# Side-chain substitutions in a minibinder against an Actinomycetes histidine phosphatase

A histidine, the residue that gives the histidine phosphatase family its name, lies at one edge of the site examined here. The target is a member of that family from Actinomycetes, possibly a single domain of it, and the binder is a 64-residue miniprotein. All structures, and all gains, losses and ties in binding, are computational estimates rather than measurements.

Target sequence: MAPTTELVIARHGEAACNVAGIVGGEHGCTGLTDRGHEQVTQLAVRLAAEHAARPFSAFYSTPRLRVVQTAEIIKRALHLPSTIEPDLRGPDHGDADGRPWADVKTAFQGPPQHAPDRPYANGSETWNQYLDRATRALQEWA

Starting binder sequence: MRARRLFEILEALSAYPPDRSVIFILDVPNPEEARKALQEVLGDGFEVTYDPEKDWLVVRRRRP

In silico complex, binder last:
């Protein structure tokens, strides 16, 4: 089988804001739950087995606390340094940060993805602005 | 629309040298919805799978 680039995309562990239904921006995210830590510990074991069989050449994460905590566990298990790429972070939520998602969605008449060219809160990125930022960051890597 | 922009991100990553395996830790609320969206955007030139034992998505280019 010929060699090829392979992306492994894993999710962060369960976060407190996810359980509470809170917009998890810089203020709303208070990190992983105990269950989230356990999930990531198990994920790290699986990634370490893959790394031993076919070593990963790079490891990227983002600066949000739930992702930082996830990445630290994985970094230790793999002995592979992580690169934090700020421009791949989730949307800037503006005034929605720390508020119940239910309230934000009611005011916006749906989730952010439903009207991706409008800010869903004062000071928020639009969904498309977030995607454009992340795309540009990856292009700078190439 | 989201899926289209994610495709652009993955194409930029494909400019990396061959034989690279890269880990991303991202927000992926629903793995099967993410798998379907990525597969649709990338088309049949890529294979997007979800590994339920390992709980991660794998994106690979078909036909080296």
């Amino acid at each position: 089988m010929a060699p090829t680039t392979e992306l492994v995309i894993a999710r962060h562990g369960e976060a407190a804001c996810n359980v509470a239904g809170i917009v998890g921006g810089e203020h709303g995210c208070t990190g992983l739950t105990d269950r989230g830590h356990e999930q990531v510990t198990q994920l790290a074991v699986r990634l370490a087995a893959e790394h031993a069989a076919r070593p990963f050449s790079a490891f990227y994460s983002t600066p949000r606390l739930r992702v930082v905590q996830t990445a630290e566990i994985i970094k230790r298990a793999l002995h592979l340094p992580s690169t934090i790429e700020p421009d791949l972070r989730g949307p800037d939520h503006g005034d929605a940060d720390g508020r119940p998602w239910a309230d934000v969605k009611t005011a916006f008449q749906g989730p952010p993805q439903h009207a991706p060219d409008r800010p869903y809160a004062n000071g928020s990125e639009t969904w498309n602005q977030y995607l454009d930022r992340a795309t540009r960051a990856l292009q700078e890597w190439a | 629309m989201r899926a289209r922009r994610l495709f652009e991100i993955l194409e930029a990553l494909s400019a990396y040298p061959p034989d690279r395996s890269v880990i991303f830790i991202l927000d992926v609320p629903n793995p099967e919805e993410a798998r379907k969206a990525l597969q649709e955007v990338l088309g049949d030139g890529f294979e997007v799978t979800y590994d339920p034992e390992k709980d991660w998505l794998v994106v690979r280019r078909r036909r080296p």

In the starting model, the binder's first strand runs between two target strands, hydrogen bonding to the backbone of Glu6 to Ala10 on one side and Ala58 to Tyr60 on the other. The binder's third strand also pairs with the target, at Leu7 and Ile9, and a binder loop meets target Arg11 and His12. Each round modifies the best design so far, called the reference, and is compared with it.

## Round 1: Leu57Tyr

As far as binding the target goes, Leu57Tyr is predicted to be detrimental. Binder Leu57, in the third strand, forms a backbone hydrogen bond with target Ile9. Tyrosine keeps that bond and adds side-chain contact with Ile9, but binder Asp19 loses touch with target Pro3, and binder Pro31 with target Arg11. The large ring may be accommodated at the expense of the fit elsewhere. The starting design remains the reference.

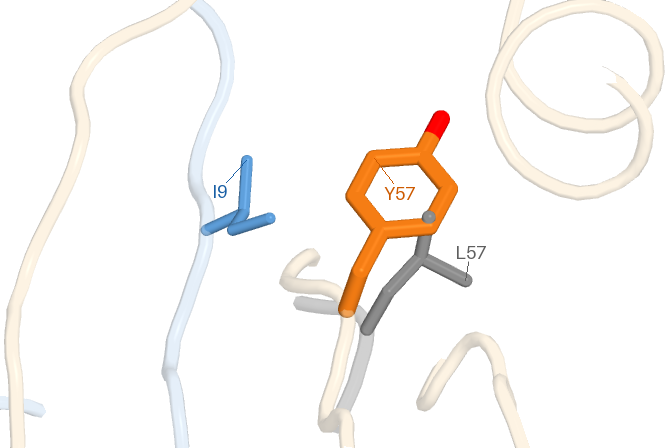
Leu57Tyr beside target Ile9, with the old side chain in gray, the new one in orange and target residues in blue. These views use one predicted model apiece and draw its polar contacts as dashes; the description keeps to bonds found in a majority of the models.

## Round 2: Glu8Tyr

After Glu8Tyr, the modelled binder holds the target more loosely than the reference does. Neither side chain at this position in the binder's first helix makes a steady target contact, yet the pose shifts. Direct contacts do not explain the loss, and Glu8 stays.

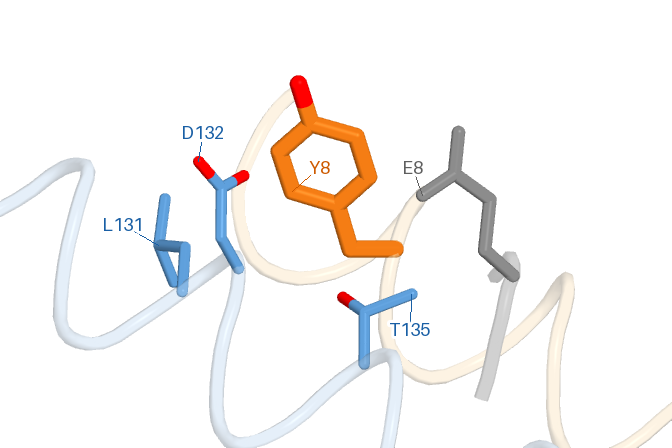
Glu8Tyr with target Leu131, Asp132 and Thr135.

## Round 3: Leu57Ile

The Leu57Ile variant shows a predicted gain in affinity. The backbone bond to target Ile9 is unchanged, and the new contacts arise elsewhere: binder Pro18 settles against target Thr5 and Glu6, and binder Arg20 hydrogen bonds to Thr5. Isoleucine is β-branched, which suits a strand, and is much smaller than tyrosine, so it may steady the pairing without crowding it. This variant becomes the reference.

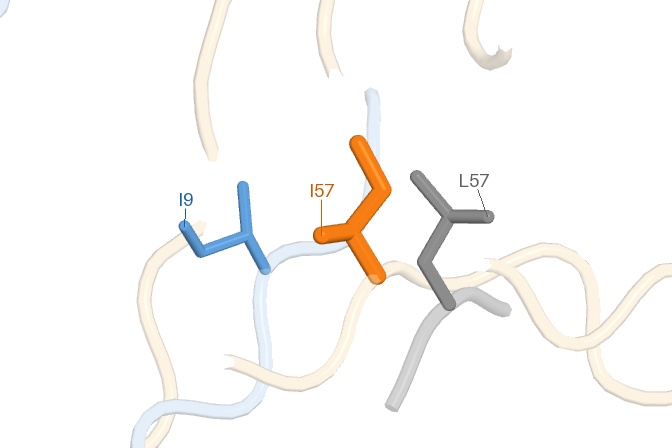
Leu57Ile beside target Ile9.

## Round 4: Arg60Met

Following Arg60Met, predicted binding is reduced. Arg60, in the binder's third strand, lies against target Glu6 and forms a salt bridge with it. Methionine preserves the contact but has no charge to offer the carboxylate, which probably accounts for the loss. Binder Val28 gains a backbone bond to target Arg11, while binder Pro18 leaves target Thr5. Arg60 is retained.

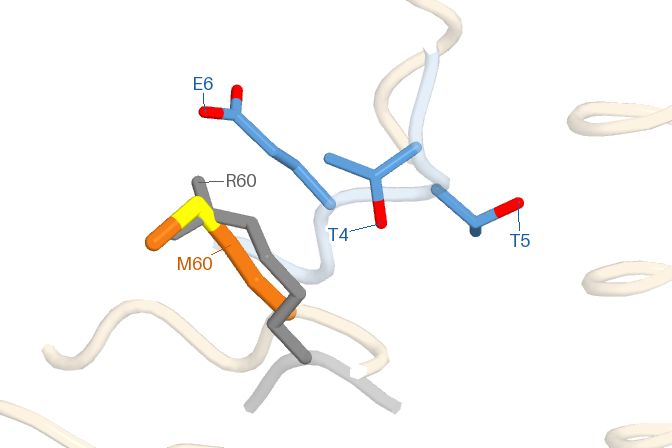
Arg60Met with target Thr4, Thr5 and Glu6.

## Round 5: Pro18Leu

For binding, Pro18Leu is computed to be unfavorable. In the loop before the binder's first strand, Pro18 rests against target Thr4, Thr5, Glu6 and Arg54, with a backbone bond to Arg54. Leucine replaces all this with backbone pairing to Thr5, and binder Asp19 and Arg20 lose their backbone bonds to target Thr4. The binder's first helix gains contact with target Leu7 and Leu138, apparently too little to compensate. The rigid proline may hold this loop in shape, and it is kept.

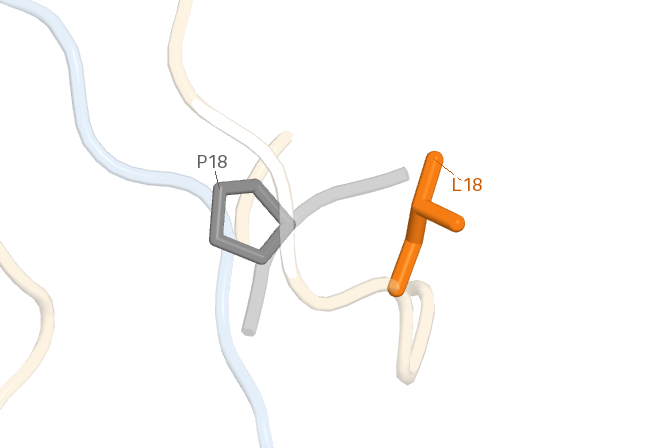
Pro18Leu, with the old binder superposed on the new pose and no target residue near enough to be drawn.

## Round 6: Leu26Val

With Leu26Val, the binder is expected to hold the target far more loosely than the reference does. Leu26 ends the binder's first strand, pairing with the backbone of target Ala10 and His12 while its side chain touches target Ile9 and Leu88. Valine keeps the pairing and the Ile9 contact but no longer reaches Leu88. The pose shifts, and binder Pro18 and Asp19 lose contacts near the target's N-terminus. The shorter side chain plausibly leaves a hydrophobic space underfilled. The reference is unchanged.

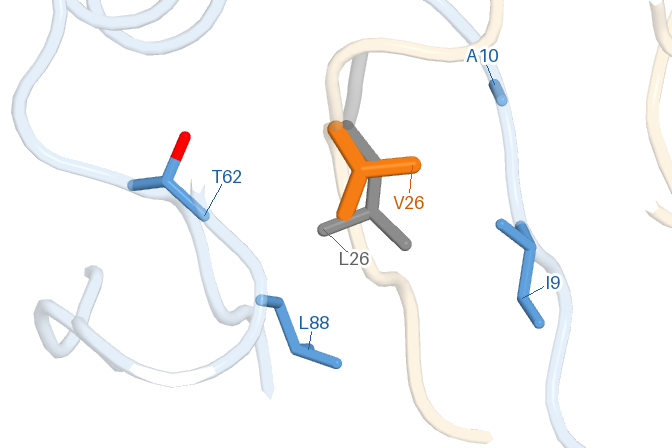
Leu26Val with target Ile9, Ala10, Thr62 and Leu88.

## Round 7: Ser21Lys

Ser21Lys yields a gain in predicted affinity. Ser21, early in the binder's first strand, hydrogen bonds to target Glu6, touches Phe56 and pairs with the backbone of Ser57. Lysine keeps the Phe56 contact and the pairing, and extends along target Glu6 and Arg54. It forms a salt bridge with target Glu50 and hydrogen bonds to the backbone of Glu50 and Arg54.

The reach of a longer polar side chain seems to outweigh both the nearby positive charge of Arg54 and some lost contacts at binder Pro18 and Asp19. Lys21 joins Ile57 in the reference.

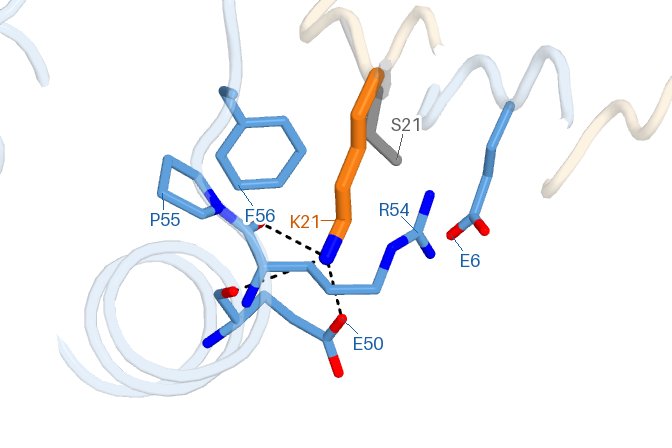
Ser21Lys with target Glu6, Glu50, Arg54, Pro55 and Phe56.

## Round 8: Arg60Tyr

Following Arg60Tyr, modelled binding to the target is weakened. Like methionine, tyrosine lies against target Glu6 without replacing the salt bridge. Binder Asp19 also loses its bond to the backbone of target Thr4, and binder Ile57 a side-chain contact with target Ile9. An aromatic ring appears no substitute for the charge, and Arg60 stays.

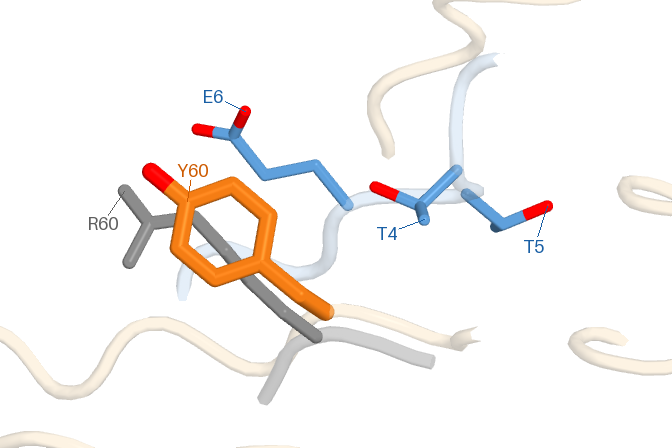
Arg60Tyr with target Thr4, Thr5 and Glu6.

## Round 9: Asp19Gly + Ile23Leu

As far as predicted binding goes, Asp19Gly + Ile23Leu is beneficial. In the binder's loop, Asp19 touches target Pro3, bonds to the backbone of Thr4 and forms a salt bridge with Arg54, whereas glycine makes only a backbone bond to Arg54. In the first strand, Leu23 preserves isoleucine's backbone pairing and its contacts with target Phe56 and Phe59, and also reaches target Val8 and Leu47.

Leucine branches farther from the backbone and may fill this hydrophobic pocket better, although this round alone cannot apportion the credit. Both substitutions enter the reference.

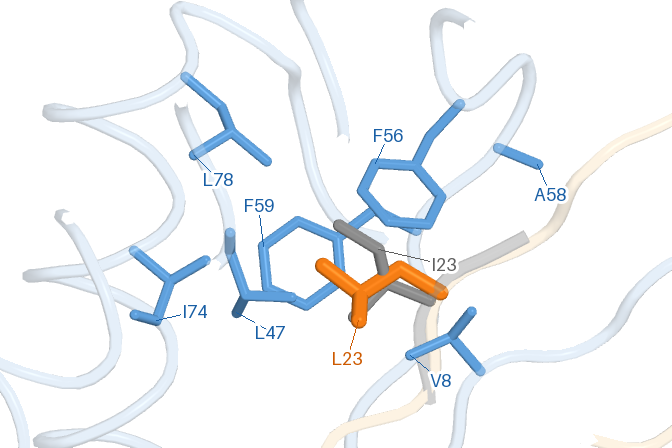
Ile23Leu with target Val8, Leu47, Phe56, Ala58, Phe59, Ile74 and Leu78.

## Round 10: Gly19Ile + Val28Trp

After Gly19Ile + Val28Trp, the computed hold on the target is looser than that of the reference. Both positions lie in binder loops. Ile19 gives up the backbone bond to target Arg54 and only grazes the surface. Trp28 keeps valine's interactions with target Arg11 and spreads onto Ile9 and Ala10. Meanwhile, binder Lys21 loses its bond to the backbone of target Glu50, and both it and binder Arg60 come near the like charge of Arg54. Either bulky residue could be responsible, and neither is carried forward.

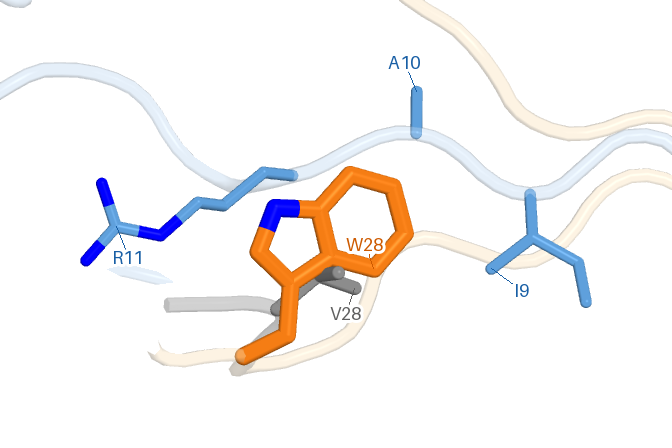
Val28Trp with target Ile9, Ala10 and Arg11.

## Round 11: Leu23Ile

The Leu23Ile reversion shows a predicted loss of affinity. Isoleucine still touches target Phe56 and Phe59 but withdraws from Val8 and Leu47, and a new contact between binder Ile25 and target Ile74 does not make up the difference. Because Gly19 is held constant, this comparison isolates an advantage for leucine, probably from its deeper reach into the pocket. Leu23 is retained.

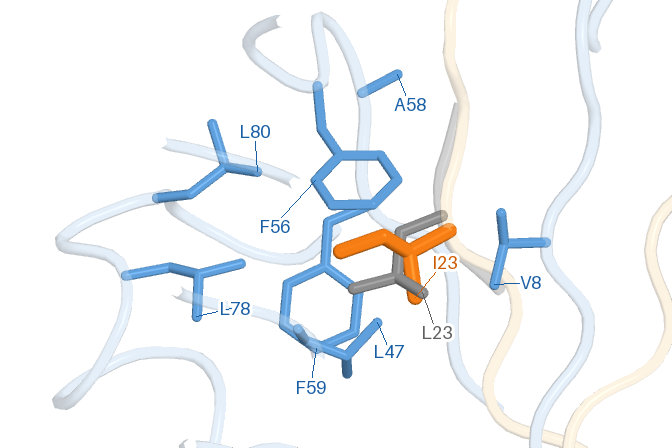
Leu23Ile with target Val8, Leu47, Phe56, Ala58, Phe59, Leu78 and Leu80.

## Round 12: Val22Ile

Following Val22Ile, predicted binding is essentially unaltered. In the binder's first strand, both residues pair with the backbone of target Glu6 and Val8 and contact Leu7, Ala58 and Tyr60. Isoleucine also reaches target Trp141, with no evident benefit. Either β-branched side chain seems to fit, and the reference keeps Val22.

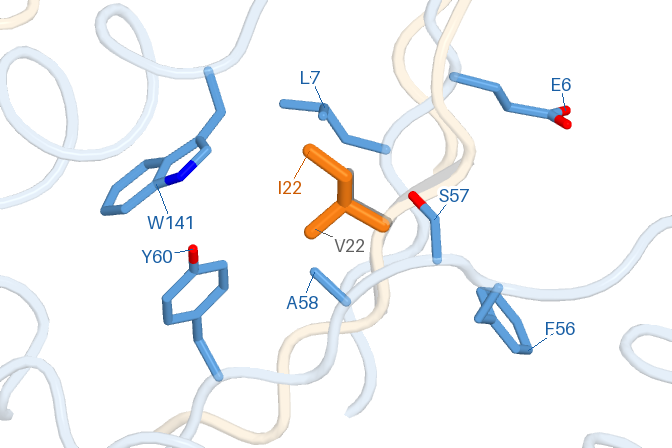
Val22Ile with target Glu6, Leu7, Phe56, Ser57, Ala58, Tyr60 and Trp141.

## Round 13: Leu26Phe

In terms of binding, Leu26Phe is predicted to be strongly detrimental. Phenylalanine touches target Ile9 and Leu88 as leucine does, but the backbone bond to target His12 disappears. Binder Val28 also loses its backbone bond to target Arg11, and binder Phe24 its contact with target Leu138. The ring may push this end of the strand out of place. Taken with the valine result, this suggests a space closely matched to leucine, which stays.

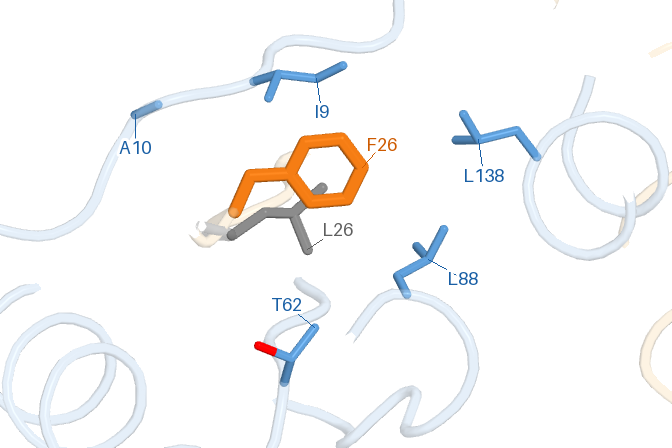
Leu26Phe with target Ile9, Ala10, Thr62, Leu88 and Leu138.

## Round 14: Lys21His

After Lys21His, the binder is expected to hold the target about as tightly as the reference does. Histidine covers the same target residues, Glu6, Glu50, Arg54 and Phe56, but hydrogen bonds to both glutamates in place of lysine's salt bridge to Glu50. The advantage over serine may therefore depend more on reach and polar contact than on a full positive charge. Lys21 remains in the reference.

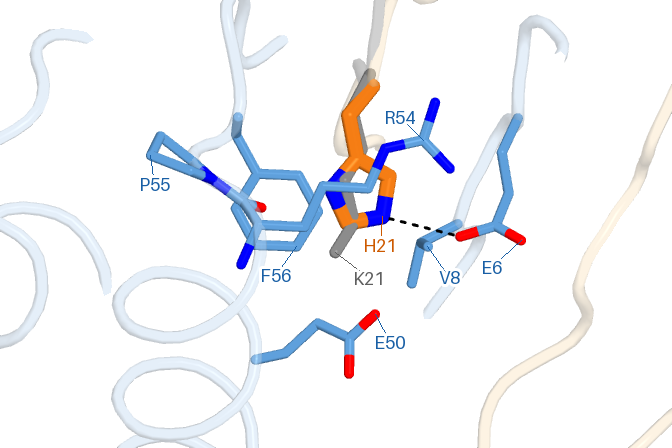
Lys21His with target Glu6, Val8, Glu50, Arg54, Pro55 and Phe56.

## Round 15: Arg61Gln

The Arg61Gln variant is at parity with the reference in predicted affinity. At the end of the binder's third strand, both residues pair with the backbone of target Thr5. Glutamine trades arginine's hydrogen bond to the backbone of target Ala142 for side-chain contact with Thr5. The exchange appears even, and Arg61 is kept.

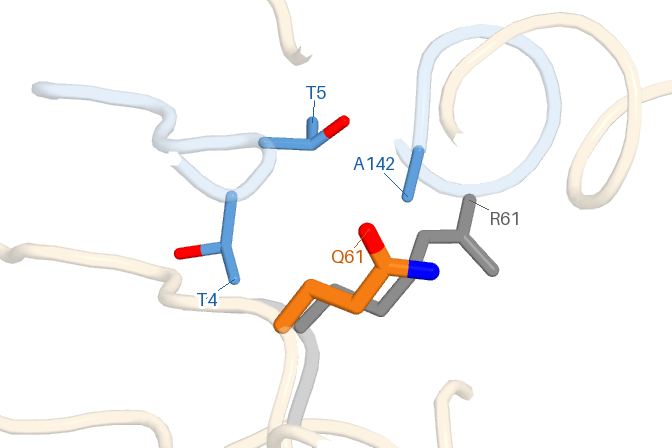
Arg61Gln with target Thr4, Thr5 and Ala142.

## Round 16: Glu33Trp + Trp56Phe

Following Glu33Trp + Trp56Phe, computed binding is reduced. Glu33, in the binder's second helix, only brushes target Gln113 and Trp127, whereas tryptophan rests against Trp127. In the third strand, Trp56 contacts target Val8 and Ala10 together with the helix residues Leu43, Arg46, Leu47 and Glu50. The smaller phenylalanine loses Leu43 and Arg46, and binder Lys54 also stops lying against Arg46. Poorer coverage of this helix is a plausible cause, but the substitutions are not tested separately. Neither is adopted.

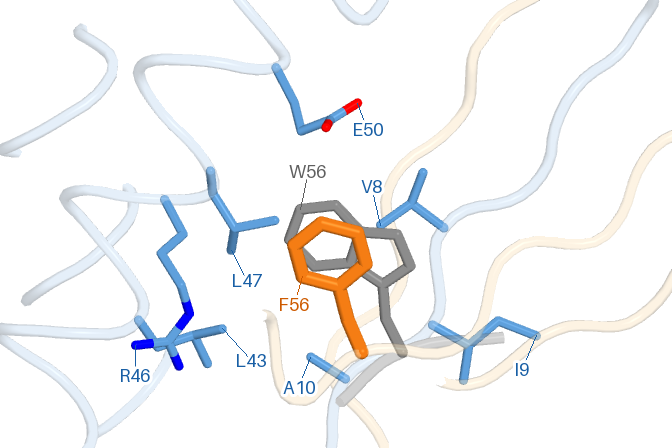
Trp56Phe with target Val8, Ile9, Ala10, Leu43, Arg46, Leu47 and Glu50.

## Round 17: Arg60Ile

For binding the target, Arg60Ile is modelled as detrimental. Isoleucine maintains contact with target Glu6 and loses the salt bridge, with no other contact changes. Methionine, tyrosine and isoleucine differ in shape but all fall short, which points to charge as the missing property. Arg60 is retained.

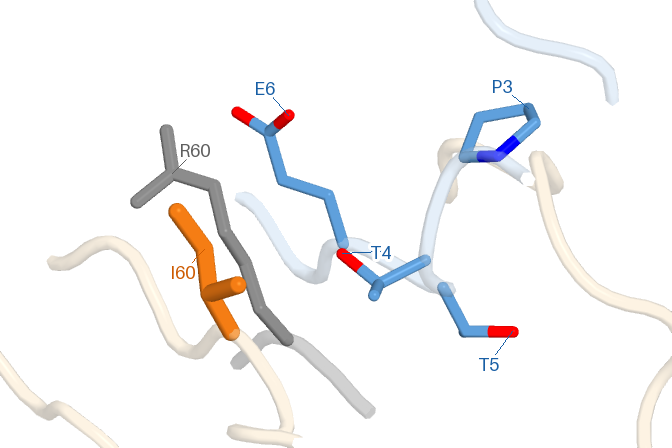
Arg60Ile with target Pro3, Thr4, Thr5 and Glu6.

## The resulting design

The best design overall carries Asp19Gly + Ser21Lys + Ile23Leu + Leu57Ile. Its predicted binding is far better than that of the starting design, and its interface is modelled with confidence.

Final binder sequence: MRARRLFEILEALSAYPPGRKVLFILDVPNPEEARKALQEVLGDGFEVTYDPEKDWIVVRRRRP

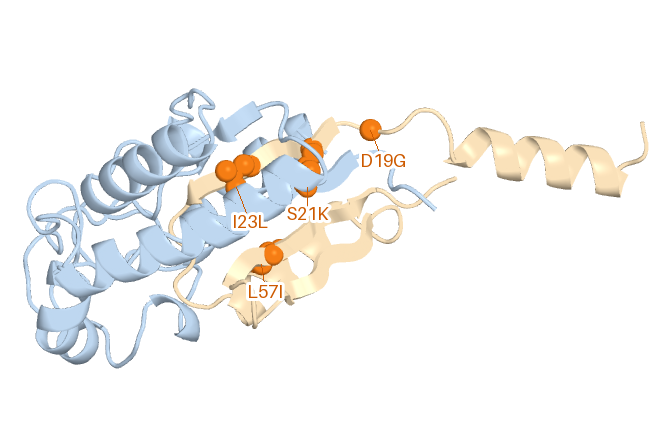
The complete final complex, with the target in pale blue, the binder in pale orange and the side chains that differ from the start as orange spheres.

## What the target asks of a binder

The predictions favor a binder that builds into the target's β-sheet, with backbone pairing from binder positions 20 to 26 and from 57, 59 and 61. Along these strands, hydrophobic shape matters more than bulk. Leucine is preferred at binder position 26, against target Ile9 and Leu88, and at 23, against target Val8, Leu47, Phe56 and Phe59. Isoleucine does best of the residues tried at 57, and valine or isoleucine serves at 22. Binder Phe24 and Trp56 make broad contacts and appear worth keeping, though neither is tested alone.

Around this core, the predictions favor arginine at binder position 60 to pair with target Glu6, lysine or histidine at 21 to reach target Glu50, and proline at 18. Position 61 accepts arginine or glutamine, while the separate contribution of Gly19 is unresolved. Binder Asp27 and Asp55 complement target Arg66 and Arg11, respectively, but are untested.

The changes to avoid, by these estimates, are shrinking or enlarging binder Leu26, removing the charge at 60, and placing tyrosine at 8 or 57. An added contact is not enough by itself, since several larger side chains touch more of the target in designs predicted to bind no better or worse.